# Tuning a nanobody against a DUF3368 protein

The starting design was a nanobody (VHH) modelled with all three CDR loops and part of its framework against helices and loops of the DUF3368 domain-containing protein from *Salinibacter ruber*. All structures and mutation effects were computed predictions, not measurements.

Target: MTVVCDTSPLLLLARADRLHLLCALYSTVVVPDDVLQEIRVQQDTPARDIQAYTEHPHVQRMEARDEMLREVEETMGAGERAAIAIARDLGADLVVLDDERGRKEARRHGLNVTGATGVLIEAKERALVSSMRSELDRLVEAGLWIDEGRPAGRPCDRVLREYGE

Starting nanobody: EVQLVESGGGLVQPGGSLTLSCAASGFTVSSAVLAWYRQAPGKKRELVAGIGSYGTIDYMDSVKGRFTISRDNAKNSVYLQMNSLRAEDTAVYYCAAYMFIPEGFAIYWGQGTLVTVSS

Here is the predicted structure of the unmutated complex.
Amino acid sequence: MTVVCDTSPLLLLARADRLHLLCALYSTVVVPDDVLQEIRVQQDTPARDIQAYTEHPHVQRMEARDEMLREVEETMGAGERAAIAIARDLGADLVVLDDERGRKEARRHGLNVTGATGVLIEAKERALVSSMRSELDRLVEAGLWIDEGRPAGRPCDRVLREYGE
Amino acid sequence: EVQLVESGGGLVQPGGSLTLSCAASGFTVSSAVLAWYRQAPGKKRELVAGIGSYGTIDYMDSVKGRFTISRDNAKNSVYLQMNSLRAEDTAVYYCAAYMFIPEGFAIYWGQGTLVTVSS
Repeated sequence: MTVVCDTSPLLLLARADRLHLLCALYSTVVVPDDVLQEIRVQQDTPARDIQAYTEHPHVQRMEARDEMLREVEETMGAGERAAIAIARDLGADLVVLDDERGRKEARRHGLNVTGATGVLIEAKERALVSSMRSELDRLVEAGLWIDEGRPAGRPCDRVLREYGE
Repeated sequence: EVQLVESGGGLVQPGGSLTLSCAASGFTVSSAVLAWYRQAPGKKRELVAGIGSYGTIDYMDSVKGRFTISRDNAKNSVYLQMNSLRAEDTAVYYCAAYMFIPEGFAIYWGQGTLVTVSS
């Protein structure tokens, strides 16, 4: 299974000490060059670990072709656009995106979409993590929708209901 | 050659304690992703505890507060301290390491050590 990863899922998984799950679940992982450029801005241990991660033989670094980029909505981040363009160009099985606009654009291109939480759900089903509650709390600490002032229920509670606790 | 060798299993009464050890060779545990799994007869293998490259620790819900995973870099080993043991903890316990190999990614397994909790 070949997946293309955007910036947010890579940073979240790296910060949660779960970057290895991508290679445990997927046989080929593609990281766009634009995504790596966005990650380098962080200059922290997770960013260095993602750099080292892209050096493994089953991880491919790729640049999006201009003609494919022109077919993608211009109002989203460079990493998201590159992930969608490369996924189309390769015929990738899955694109890993967290932002709703990017997810919607990927679906418009006929791509299958997941996010950081979807990676964790698959990992739990494969016995690669042991507690979805703990893993979701760790993602929230890493930066996954931490707005506690919102009137609606927390996103992690919604995911736990959908997981079928 | 990557090897994982478990030890410390045995027969123990409910409420007792055991320490499992896993000696690693062929790689360094200090930055590795390591785990303890267990499998009871006729049941699926399940993840008991894991320790990530940064030292992030994960436990299955039923062992949280009773079991402690730890890593000793000087001895190139990983441990599972098991306290307040229950009959349902009876299983073969396996040490595992997540490894990058030329063909991709693999989980490396030890041969296992039996833990029996019975009165």

Numbering is sequential along each chain, with no antibody scheme. The binder's CDR2 hydrogen bonded to target Asp17, Asp49 and Ser130. Its CDR1 touched target His20, and its CDR3 laid aromatic rings over the surrounding patch, while the framework met the target's Ala127–Ser130 loop. Each step mutated the best design so far, called the parent.

## 1. Gly52Tyr + Gly55Tyr

Gly52Tyr + Gly55Tyr was predicted to impair binding severely. In CDR2, Gly52 had grazed target Asp17, and the Gly55 backbone had hydrogen bonded to it. The variant could not be placed reliably, perhaps because the rings crowded this close approach.

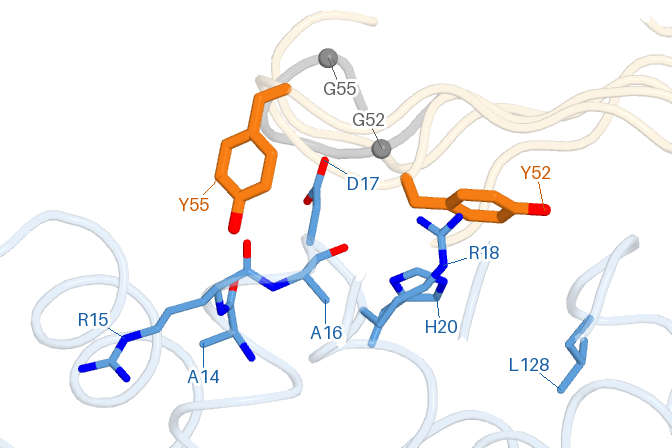
Gly52Tyr + Gly55Tyr overlaid on the parent's pose near target Asp17 and Arg18, with old side chains gray, new ones orange and target residues blue. Here and below, any dashes link polar atoms that lie close in one sampled model; a bond that most other predictions lack is treated as absent in the text.

## 2. Gly55Lys + Phe105Met

Gly55Lys + Phe105Met was expected to give a much weaker binder. It replaced both the glycine beside target Asp17 and a CDR3 ring resting on target Cys23 and Ala24. No dependable pose emerged, and either mutation could have been responsible.

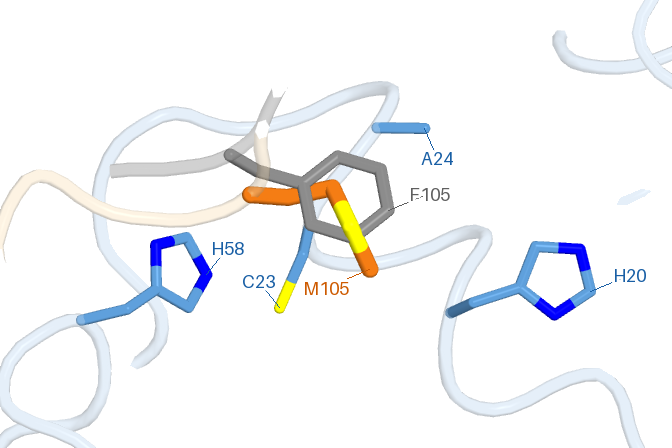
Phe105Met beside target His20, Cys23, Ala24 and His58.

## 3. Val33Thr

The predicted effect of Val33Thr was strongly negative. Val33 in CDR1 had leaned on target His20. Threonine is similar in size but trades a methyl for a hydroxyl. With the new pose uncertain, the contacts did not explain so large a loss.

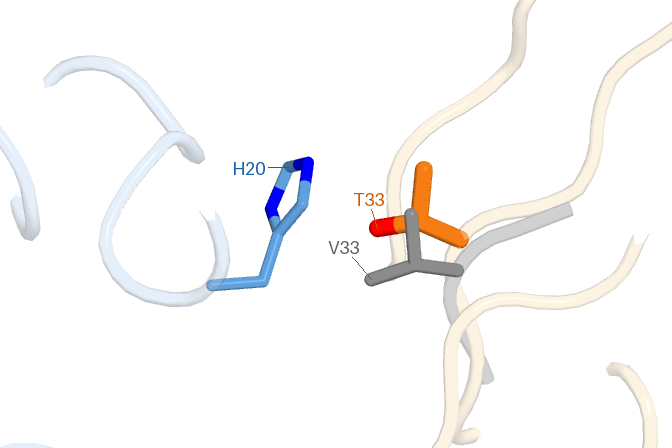
Val33Thr next to target His20.

## 4. Ser53Pro

The Ser53Pro variant was predicted to bind worse. The backbone of Ser53 in CDR2 had hydrogen bonded to target Asp17. Proline lacks an amide hydrogen and restricts the backbone, which may have disturbed the loop, though no reliable pose confirmed this.

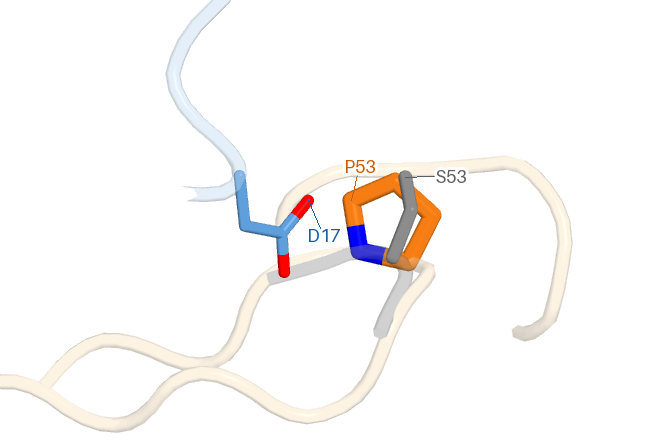
Ser53Pro next to target Asp17.

## 5. Met99Ala

Met99Ala was predicted to improve binding and was carried forward. Neither residue at this CDR3 position touched the target consistently. Elsewhere, binder Asp58 gained packing against target Ser130, and binder Phe105 against target His58. The benefit was probably indirect, with a smaller side chain letting the nanobody settle differently.

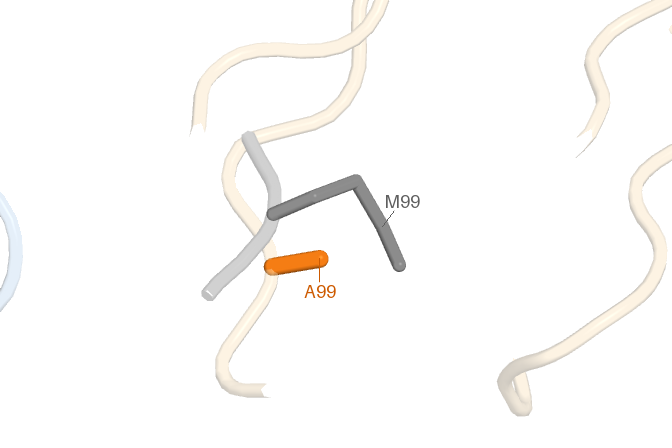
Met99Ala, with no target residue near enough to draw.

## 6. Thr56Val + Phe105Leu

With Thr56Val + Phe105Leu, the nanobody was predicted to bind much worse. Val56 in CDR2 kept the backbone bond to target Asp17 and the packing against Asp17 and Arg138, but lacked threonine's hydroxyl bond to Asp17. Binder Leu105 still covered target Cys23 and Ala24 but no longer reached His58. Either loss could have mattered.

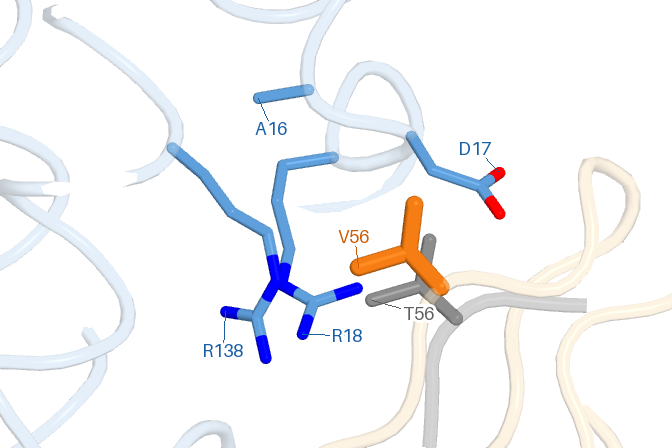
Thr56Val among target Asp17, Arg18 and Arg138.

## 7. Gly52Asn + Gly55Ala

Gly52Asn + Gly55Ala had a strongly negative predicted effect. Although smaller than the earlier tyrosines, these replacements also left the pose unresolved. At least one of the binder's glycines near target Asp17 may have been needed for its tiny size or backbone freedom.

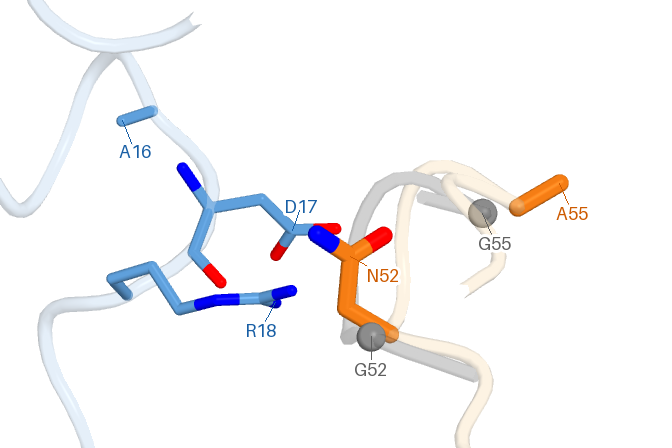
Gly52Asn + Gly55Ala overlaid on the parent's pose by target Ala16, Asp17 and Arg18.

## 8. Asp58Ser

Asp58Ser was expected to make a far weaker binder. Asp58 in CDR2 had hydrogen bonded to the backbone and side chain of target Ser130, despite lying near the like-charged target Glu135. The variant had no trustworthy pose; serine's shorter reach plausibly cost more than removing the repulsion gained.

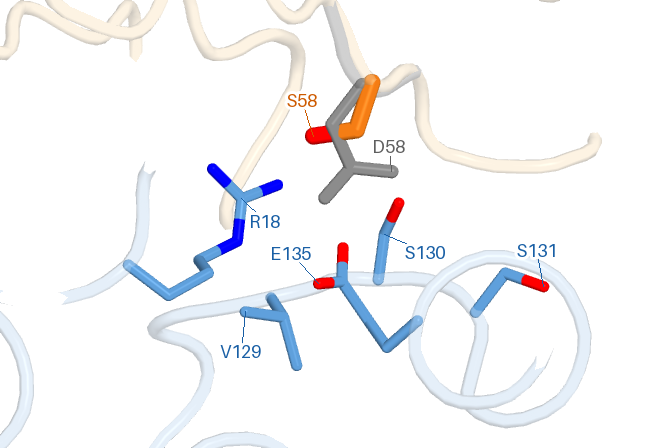
Asp58Ser overlaid on the parent's pose near target Ser130 and Glu135.

## 9. Pro102Leu + Phe105Val

Pro102Leu + Phe105Val was predicted to impair binding greatly. In CDR3, Pro102 had only brushed target Pro57, whereas Phe105 had covered target Cys23, Ala24 and His58. The new pose was uncertain, leaving both a looser loop and lost aromatic packing as possible causes.

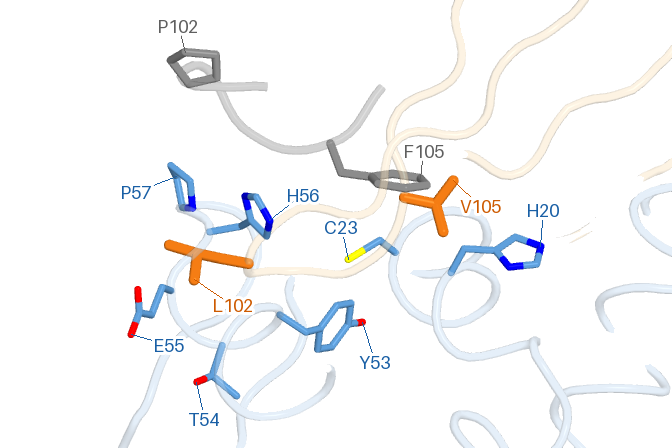
Pro102Leu + Phe105Val overlaid on the parent's pose near target Cys23, His56 and Pro57.

## 10. Tyr54Asn + Phe100Tyr

Much worse binding was predicted for Tyr54Asn + Phe100Tyr. Tyr54 in CDR2 had hydrogen bonded to target Asp49, and Phe100 in CDR3 had nestled against target Cys23, Tyr53 and His56. Asparagine may have been too short, or the added hydroxyl poorly accommodated, but no clear pose distinguished these explanations.

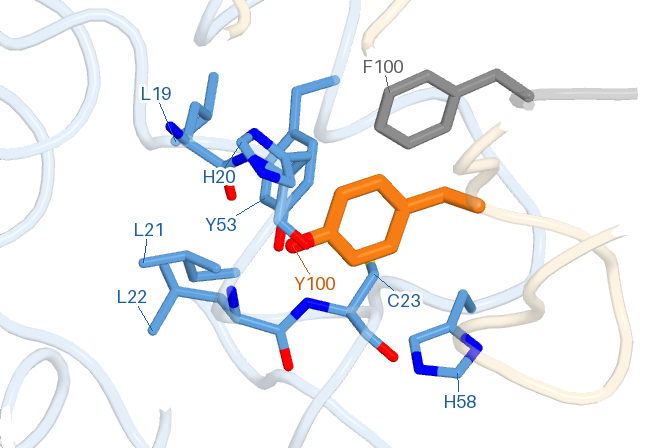
Phe100Tyr overlaid on the parent's pose near target His20, Cys23 and Tyr53.

## 11. Asp58Lys + Tyr59Arg

For Asp58Lys + Tyr59Arg, the predicted effect was sharply negative. Binder Asp58 had bonded to target Ser130, which binder Tyr59 only skimmed in this parent. Positive charges might seem suited to target Glu135, yet the variant found no convincing placement. As in step 8, losing the aspartate's hydrogen bonds was a plausible cause.

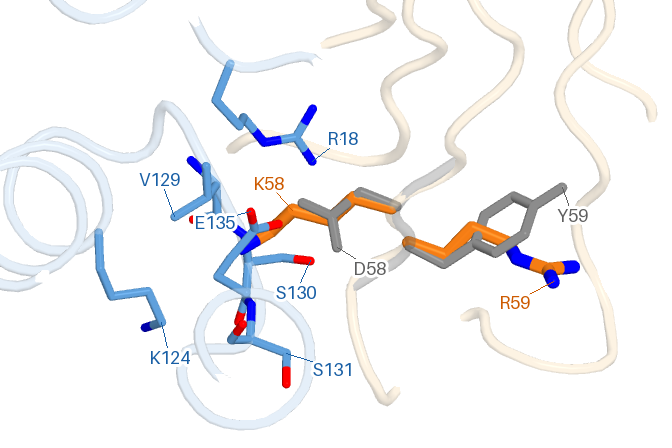
Asp58Lys + Tyr59Arg overlaid on the parent's pose near target Ser130 and Glu135.

## 12. Val33Thr + Tyr98Trp

Val33Thr + Tyr98Trp was expected to yield a stronger binder, which became the parent. Binder Thr33 kept valine's packing against target His20 and added a hydrogen bond to it. Trp98 in CDR3 retained contact with target His20 and Leu128 but gave up Ala24. Since Val33Thr alone had fared badly, its value apparently depended on its surroundings, which now included binder Trp98 and Ala99.

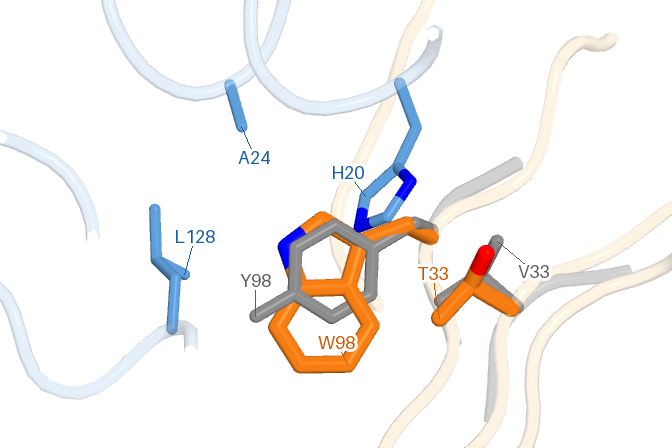
Val33Thr + Tyr98Trp beside target His20, Ala24 and Leu128.

## 13. Thr33Val

The reversion Thr33Val was predicted to bind far worse. Valine still touched target His20 but could not hydrogen bond to it. Binder Ser53 also lost a hydrogen bond to target Asp17, and binder Asp58 its packing against target Ser130. This isolated threonine's contribution in this parent and suggested that its hydroxyl helped seat the wider interface.

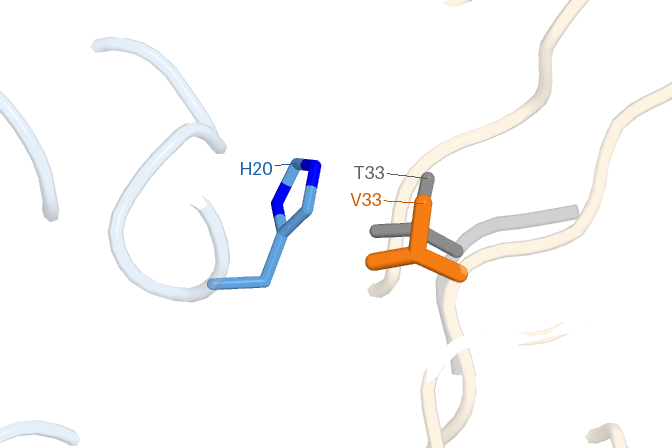
Thr33Val next to target His20.

## 14. Tyr54Trp + Gly104Arg

Tyr54Trp + Gly104Arg was predicted to impair binding heavily. Binder Tyr54 had lain against target Asp17, Thr45 and Asp49, hydrogen bonding to the last, while Gly104 in CDR3 had lightly touched the target's His56–His58 loop. Extra bulk at either site may have interfered, but the pose was too uncertain to tell.

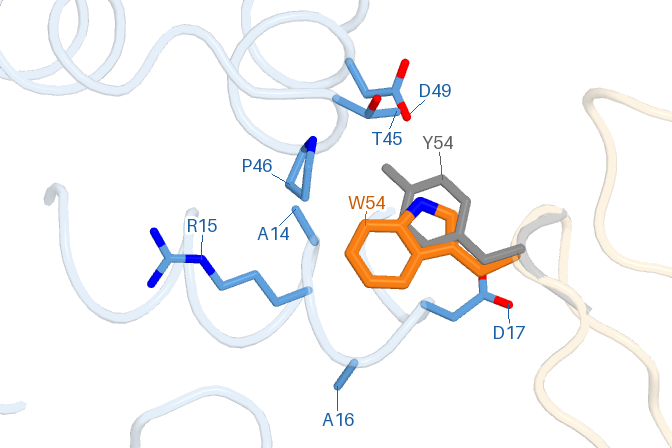
Tyr54Trp overlaid on the parent's pose near target Asp17, Thr45 and Asp49.

## 15. Tyr54Asn + Phe105Tyr

A much weaker binder was expected from Tyr54Asn + Phe105Tyr. The pair shortened the side chain facing target Asp49 and added a hydroxyl to the ring lying across target His20, Cys23, Ala24 and His58. No reliable pose resulted, and because Tyr54Asn again had a partner, its own effect remained unknown.

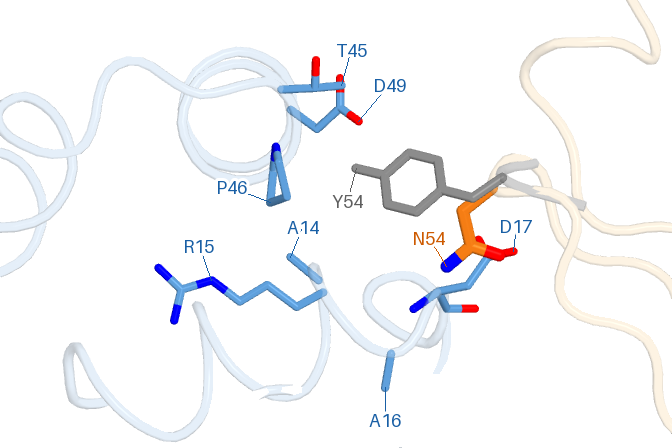
Tyr54Asn overlaid on the parent's pose near target Asp17, Thr45 and Asp49.

## 16. Tyr54Lys + Trp98Phe

The predicted effect of Tyr54Lys + Trp98Phe was positive, and both were kept. Binder Lys54 held on to target Asp17, left Thr45, and replaced the hydrogen bond to Asp49 with a salt bridge, as suits a long, positive side chain between acidic residues. Binder Phe98 preserved the packing against target His20 and Leu128.

Elsewhere, binder Leu47 gained contact with target Leu128 and binder Phe100 with target His20, while binder Ser53 lost its bonds to target Asp17. The salt bridge was a plausible contributor, but neither mutation was tested alone.

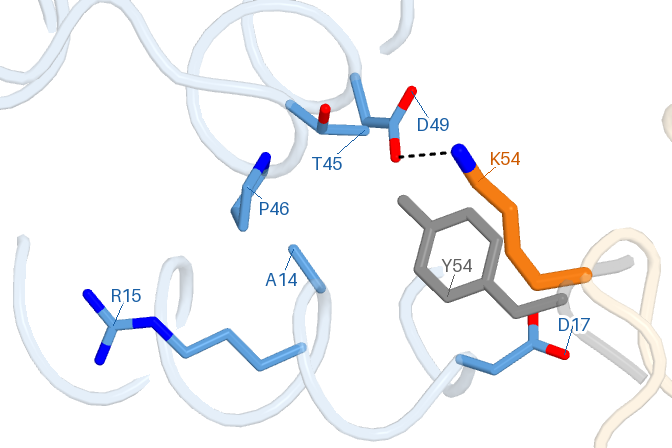
Tyr54Lys among target Asp17, Thr45 and Asp49.

## The final design

The best design came from step 16 and differed from the start by Val33Thr + Tyr54Lys + Tyr98Phe + Met99Ala. It was predicted to bind far better than the starting nanobody, with a confidently modelled interface.

Final nanobody: EVQLVESGGGLVQPGGSLTLSCAASGFTVSSATLAWYRQAPGKKRELVAGIGSKGTIDYMDSVKGRFTISRDNAKNSVYLQMNSLRAEDTAVYYCAAFAFIPEGFAIYWGQGTLVTVSS

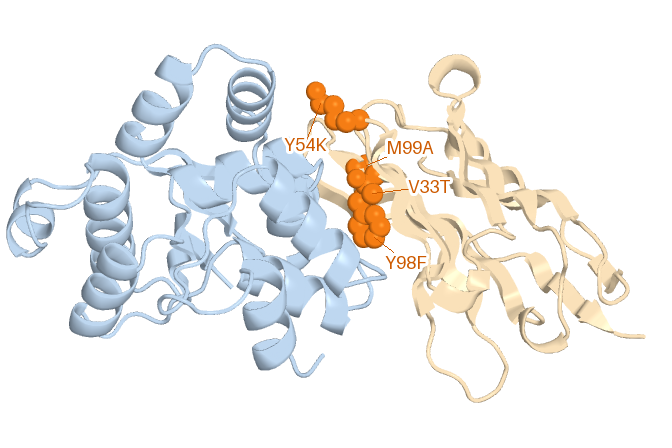
The final complex, with the target pale blue, the binder pale orange and side chains differing from the start as orange spheres.

## What this target wants from a binder

Around target His20, Cys23 and Leu128, the predictions favored aromatic packing from binder Phe98, Phe100 and Phe105. Binder Thr33 supplied a small hydrogen-bonding partner for target His20, but was favored only after binder positions 98 and 99 had changed, the latter to a small alanine.

At target Asp17, they favored a compact CDR2 with Gly52, Gly55 and the hydroxyl of Thr56, plus a long, positive Lys54 reaching target Asp49. Along the target's Ala127–Ser130 loop, binder Asp58 and framework Tyr37 and Leu47 provided hydrogen bonds and packing.

The predictions argued against proline at binder position 53 and against replacing binder Asp58, despite its acidic neighbor on the target. Variants that enlarged the CDR2 glycines or replaced binder Thr56, Phe100 or Phe105 were also disfavored, although that evidence came entirely from paired mutations.